The binder covered a run of strands on a plant E2 ubiquitin-conjugating enzyme, along with neighbouring loops and helices. It was a 91-residue minibinder that met this surface with two helices and two strands. All structures and binding effects described here were computed, and none was measured.

Target sequence: MLLTRVIRNFSIIDLCKHPVDGFSAGLVDEKNIFEWNVTIIGPPDTLYEGGFFNAIMSFPQNYPNSPPTVRFTSDMWHPNVYSDGRVCISILHPPGDDPSGYELASERWTPVHTVESIMLSIISMLSGPNDESPANVEAAKEWREKRDEFKKKVSRCVRKSQEML

Starting binder: GRRRRRELFRLLRRFLRRQKRRIVRYVRREYPDIDEDDFAAELEELFDEIMDEVRRRSGLVLVFFEVVVDDDDDDEAVYPLLIAVFIDDDD

Predicted starting complex, target first:
């Protein structure tokens, strides 16, 4: 008999009411990087509203000592997202000195951060781009100086993400 | 608002149906002898439960689920999915 058992679990976490640390339990230390499929739905009242943006969250072998990486696989136009999709926000930066001086040490990764705090930071990033230390200089320049062109490119990303549904 | 909630749920349901197809394809590759129709029906039940729970919520919500398929050989396929969504109030 080739019986395959389907075991399914789900949880729903209301981050405003019940912060939870449970996502860190799935890593296997003897394995390579653990990768999760992530979908981030653009918040209301942002330029990203209604977008279904896919990403991969990759956990290093020494997690939680080092942060995971998050890389959008959907098209994304944002000052804090590299052209290859990698998210560049301070919570995802490894601990250490910052000779540039624009990140406080308290803003960088520490092992107390969870998947919940990472997701909150990415959603905050979508609501308020940081154009002072951009990962995508062209997007940051458009955000500051050509907001209508920025909005058009983001609107295209939102539409593309919905067409793939 | 109520209109934006309804549109979000319509799109989320479409998204989950696409994820069902991707998960079935992934699991079929790992376990070619799986009863695909029964597996797809179980995924549809899971996604209906998720939609029912999400419809009762507002604010920032994380939905995490994983599909685990194993057999007597201790092989398993795991498909974790995380969705972050802000759900408008219906008032």
């Amino acid at each position: 008999m080739l019986l395959t058992r389907v075991i399914r679990n789900f949880s729903i976490i209301d981050l405003c009411k019940h912060p939870v640390d449970g996502f860190s339990a799935g890593l296997v230390d003897e394995k390579n990087i653990f990768e999760w499929n992530v979908t981030i739905i653009g918040p209301p009242d942002t330029l990203y509203e209604g977008g279904f943006f896919n990403a991969i969250m990759s956990f290093p072998q020494n997690y939680p000592n080092s942060p995971p990486t998050v890389r959008f696989t959907s098209d994304m136009w944002h000052p804090n997202v590299y052209s290859d999709g990698r998210v560049c926000i301070s919570i995802l930066h490894p601990p250490g000195d910052d000779p540039s001086g624009y990140e406080l040490a308290s803003e960088r990764w520490t092992p107390v951060h969870t998947v919940e705090s990472i997701m909150l930071s990415i959603i905050s990033m979508l609501s308020g781009p940081n154009d002072e230390s951009p990962a995508n200089v062209e997007a940051a320049k458009e955000w500051r100086e050509k907001r209508d062109e920025f909005k058009k490119k983001v609107s295209r990303c939102v539409r593309k993400s919905q067409e793939m549904l | 608002g109520r209109r934006r909630r309804r549109e979000l749920f319509r799109l989320l349901r479409r998204f989950l149906r696409r994820q069902k197809r991707r998960i079935v394809r992934y699991v079929r590759r790992e376990y070619p002898d799986i009863d695909e129709d029964d597996f797809a029906a179980e995924l549809e039940e899971l996604f209906d439960e998720i939609m029912d729970e999400v419809r009762r919520r507002s604010g920032l919500v994380l939905v995490f689920f994983e599909v685990v398929v194993d057999d007597d050989d201790d092989d398993e396929a795991v498909y974790p999915l995380l969705i972050a969504v802000f759900i408008d109030d219906d008032d």

Each mutant was built on the incumbent, the best design so far, and compared with it. Mutations were carried forward only when a mutant replaced the incumbent. All mutations were in the binder, and target residues are identified as such.

E49D shortened a second-helix glutamate that formed a salt bridge with target R8 and touched F10. The predicted binding outlook was neutral. Aspartate kept both interactions, suggesting that either acid could reach.

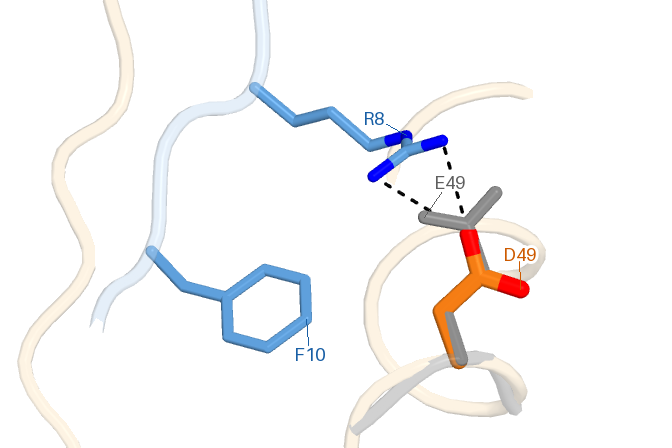
E49D beside target R8 and F10, with the old side chain gray, the new one orange and target residues blue. Here and below, any dashes link polar atoms that lie close in one sampled model; the description keeps to bonds found in a majority of the models.

R57K and V63S changed a loop arginine and a first-strand valine, both resting against target I12. As a result, predicted affinity decreased. The pose shifted and neither replacement held a steady contact. Stripping nonpolar cover from that isoleucine probably outweighed gains elsewhere.

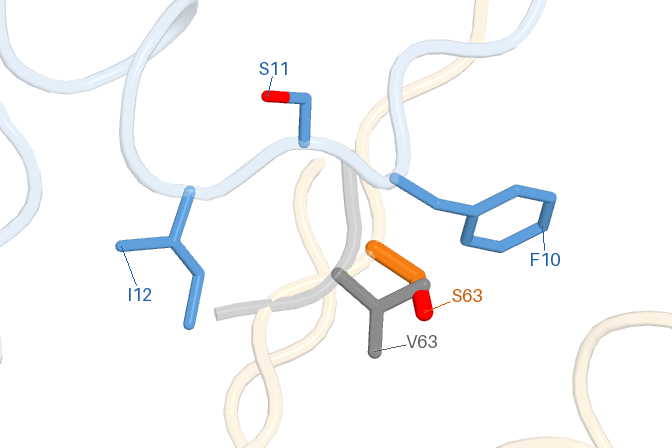
V63S with target F10, S11 and I12.

L62M and D70E both lay in the first strand. L62 contacted target L15, F23, E116 and M119 and paired with the I13 backbone, while D70 held target R5 by a backbone hydrogen bond and a salt bridge. The mutant was predicted to bind more tightly and became the incumbent. In a shifted pose, M62 lost target F23 and the I13 pairing, E70 had no lasting partner, and binder P80 gained a backbone hydrogen bond to target N37. These contacts did not readily explain the improvement.

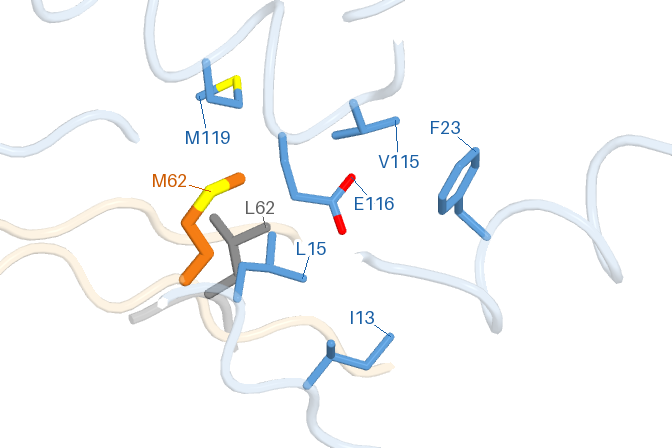
L62M among target I13, L15, F23, V115, E116 and M119.

L43Q, F64E and E66M came together. Second-helix L43 had no steady target contact; in the first strand, F64 lay against target W36 and E66 grazed N9. The model flagged this mutant as probably far looser and could not place it reliably. Putting a charge against tryptophan may have been costly, but no mutation was isolated.

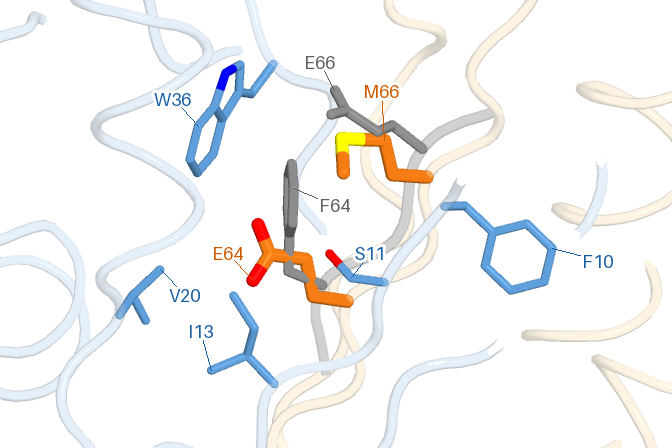
F64E and E66M, overlaid on the earlier pose, with target F10, S11, I13, V20 and W36.

L60V shortened a first-strand leucine touching target L120 and I123. Its predicted outlook was negative. As the pose moved, valine paired with the target L15 backbone and kept L120 but lost I123, and the bond from binder P80 to target N37 disappeared. Valine probably lacked the reach to fill this hydrophobic patch.

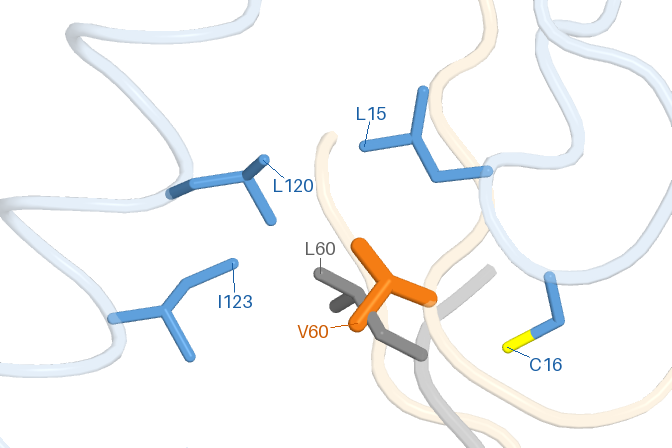
L60V with target L15, C16, L120 and I123.

E42V and V61D replaced a second-helix glutamate that brushed target R8 and a first-strand valine with no regular partner. Computed affinity fell sharply. No dependable pose emerged. Aspartate generally suits strands poorly and might have disturbed this one, though losing an acid near the arginine could also have mattered.

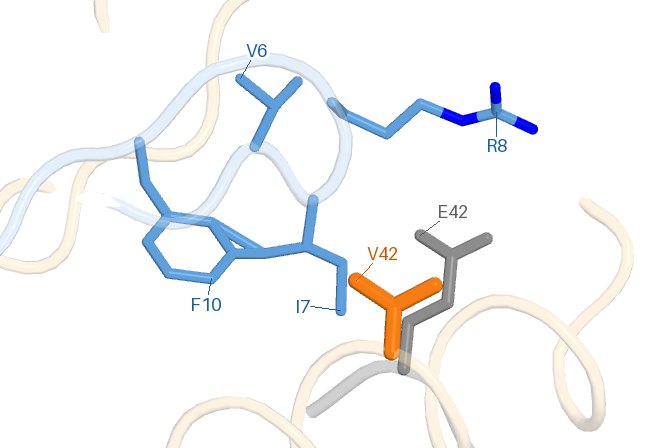
E42V, overlaid on the earlier pose, with target V6, I7, R8 and F10.

P80N changed a second-strand proline that touched target W36 and hydrogen-bonded through its backbone to N37. This binder was predicted to be tighter and took over as incumbent. Asparagine kept the tryptophan contact and a bond to target N37, and its side chain engaged the backbone of target E35 and N37. Its short amide apparently suited the exposed strand edge.

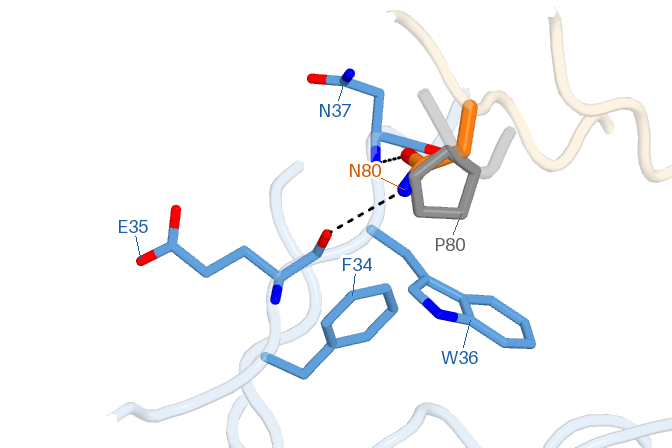
P80N beside target F34, E35, W36 and N37.

N80Q, L82N and F86I altered the second strand. Besides the N80 bonds just described, L82 contacted target W36, V38 and M119 and paired with N37 and T39, while F86 covered target P43 and P44. The mutant was flagged as probably much looser. The pose shifted: Q80 only skimmed target A25, N82 lost M119 and the N37 pairing, and I86 traded P43 for I123. Overlengthening the amide and making a hydrophobic anchor polar were both plausible causes.

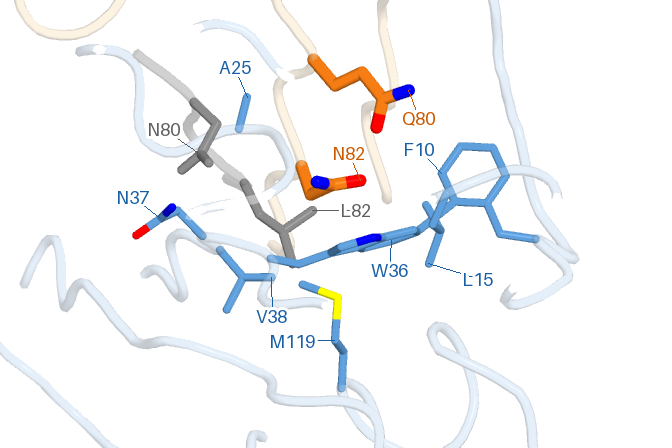
L82N and N80Q with target F10, L15, A25, W36, N37, V38 and M119.

F86Y added a hydroxyl to the ring covering target P43 and P44. The outlook was for little change in binding. Tyrosine retained only target P44, suggesting that the P43 contact was dispensable.

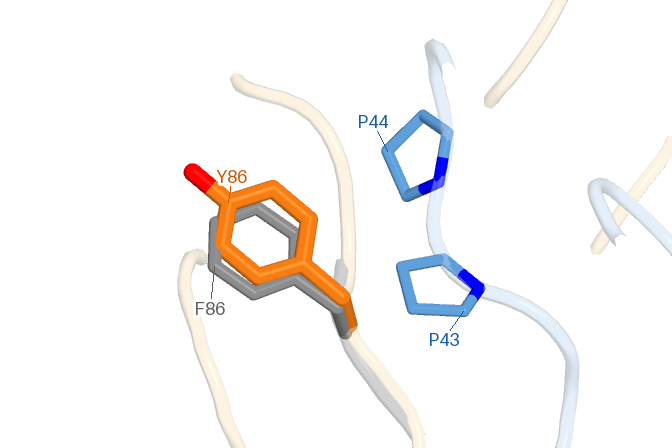
F86Y beside target P43 and P44.

L12F enlarged a first-helix leucine at the fringe of target I41 and F52. Predicted affinity held. The ring settled against target I41, apparently too peripheral a gain to matter.

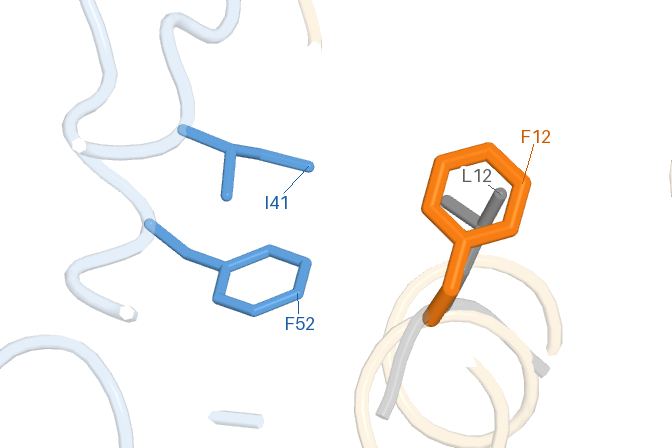
L12F with target I41 and F52.

V68T put a hydroxyl on a first-strand residue in light contact with target I7. The binder was computed to be on par with the incumbent. Threonine bonded to that residue's backbone through both main chain and side chain, perhaps merely repaying the cost of shedding water.

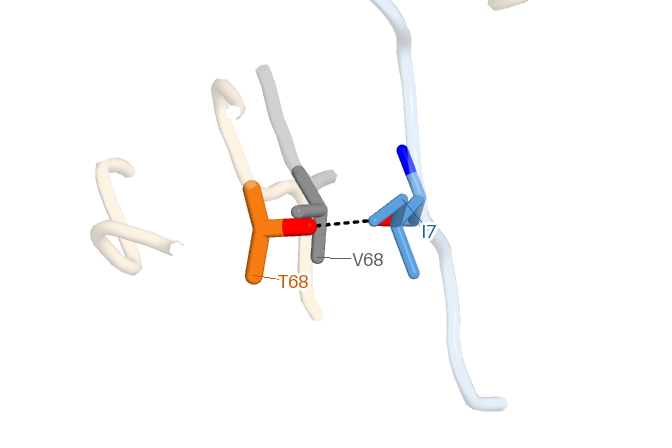
V68T beside target I7.

L46F and F64R changed a second-helix leucine against target R8 and F10, and the first-strand ring that touched target W36 and paired with S11. The pair was flagged as probably looser. Both replacements kept those partners, although binder E42 lost a backbone bond to target R8. Charge beside the tryptophan was again a suspect, without being isolated.

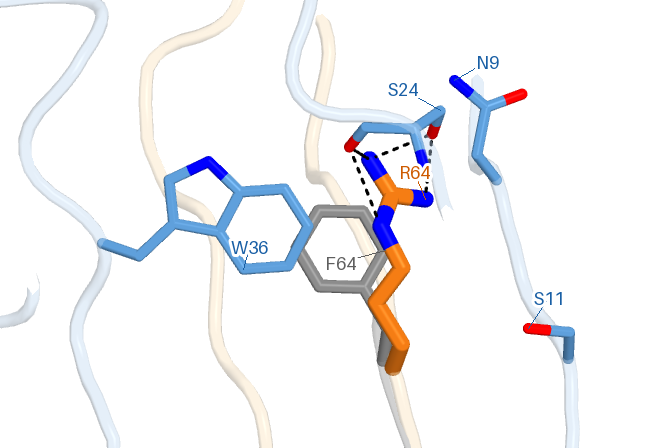
F64R with target N9, S11, S24 and W36.

L60K and F65Y both fell in the first strand, where L60 contacted target L15, L120 and I123, and F65 met target F10. The predicted outlook was strongly negative. Y65 kept its partner, but K60 exchanged side-chain contact with target L15 and I123 for C16, and several interactions elsewhere vanished. Lysine probably suited the hydrophobic patch poorly, though the tyrosine could have contributed.

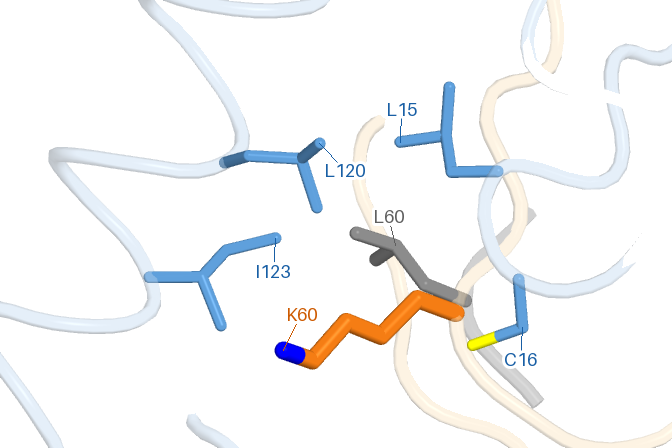
L60K among target L15, C16, L120 and I123.

R57Y and N80S replaced the loop arginine, now touching target I12 and salt-bridged to D14, and the asparagine bonded to target E35 and N37. Modelled affinity decreased. In a shifted pose, tyrosine kept only target I12, and serine only a backbone bond to target N37. Either loss of polar interactions could have been responsible.

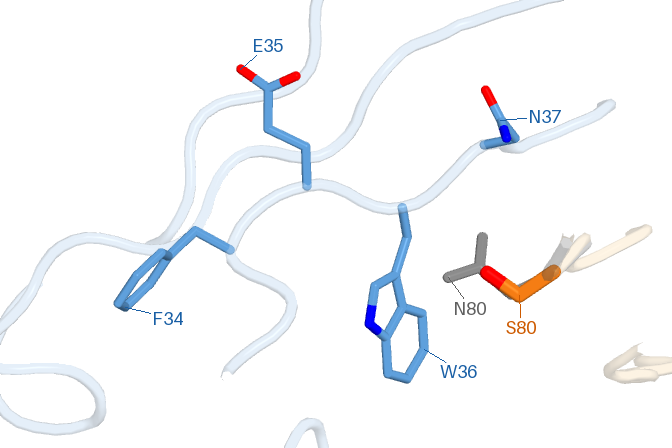
N80S with target F34, E35, W36 and N37.

V61L and N80L changed a first-strand valine that skimmed target I12 and I13, and that same asparagine. The binder was predicted to be far looser. L80 had no stable contact, and the pose moved so that L61 met target I41, P43 and I123. Removing the amide may have helped release the strand from its place.

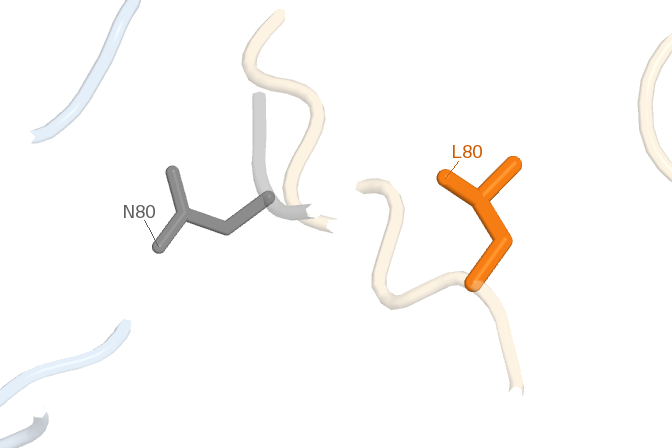
N80L, with the old binder overlaid on the new pose and no target residue near enough to draw.

R4Q, E42K and L43I spanned both helices. R4 formed salt bridges with target D45 and E49, E42 formed one with target R8, and L43 grazed that arginine. The mutant was flagged as probably indistinguishable from the incumbent. After a shift in pose, Q4 hydrogen-bonded to target E49, K42 bonded to the T4 backbone, and both K42 and I43 touched V6. These contacts may have offset the lost salt bridges.

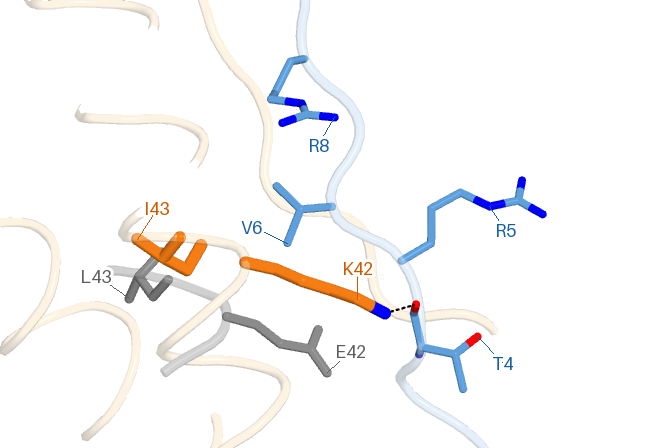
E42K and L43I with target T4, R5, V6 and R8.

L46F, V61Q and M62L came together. Second-helix L46 lay against target R8 and F10; in the first strand, V61 brushed target I12 and I13, and M62 contacted I13, L15, E116 and M119. The predicted outlook was positive, and this mutant became the incumbent. F46 added target N9, Q61 contacted I12 and hydrogen-bonded to D14, and L62 kept most of the methionine's partners. A neutral amide could plausibly complement the aspartate, but no mutation could be credited alone, and L46F had also appeared in a mutant predicted to be looser.

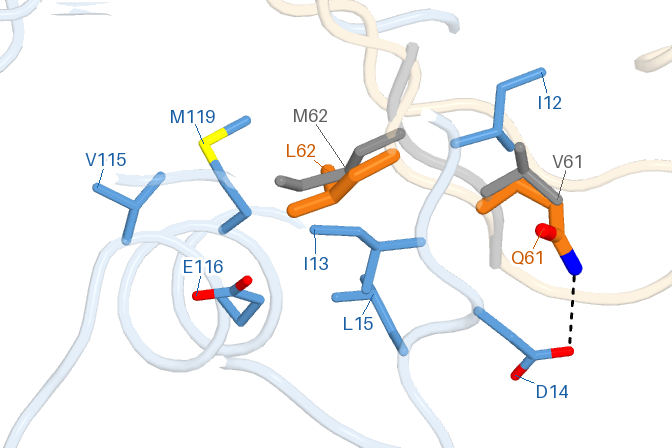
M62L and V61Q with target I12, I13, D14, L15, V115, E116 and M119.

That mutant was the overall best, with a confidently modelled interface and predicted binding far better than the start. It carried L46F, V61Q, D70E and P80N, with position 62 restored to leucine.

Final binder: GRRRRRELFRLLRRFLRRQKRRIVRYVRREYPDIDEDDFAAELEEFFDEIMDEVRRRSGLQLVFFEVVVEDDDDDEAVYNLLIAVFIDDDD

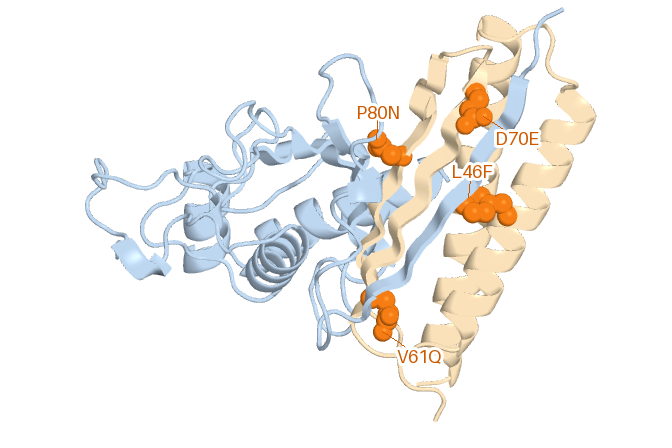
The final complex, with the target pale blue, the binder pale orange and side chains differing from the start as orange spheres.

For this target, the predictions favored two binder strands paired with its backbone, one along target R5 to L15 and the other along N37 to I41. Binder position 80 did best with asparagine, whose short amide reached the backbone of target E35 and N37. Position 60 favored leucine against target L15 and I123. The best design also placed leucines at 62 and 82 against target M119, phenylalanine at 64 against W36, phenylalanines at 46 and 65 against F10, and glutamine at 61 beside D14, with R57 and V63 covering target I12. Support for those choices came from combined mutations.

The predictions argued against shortening position 60 and, less directly, against charge at 60 or 64, aspartate at 61, small polar residues at 63 or 82, and replacing N80. Conservative changes at binder positions 12, 49, 68 and 86 were tolerated but offered no predicted gain.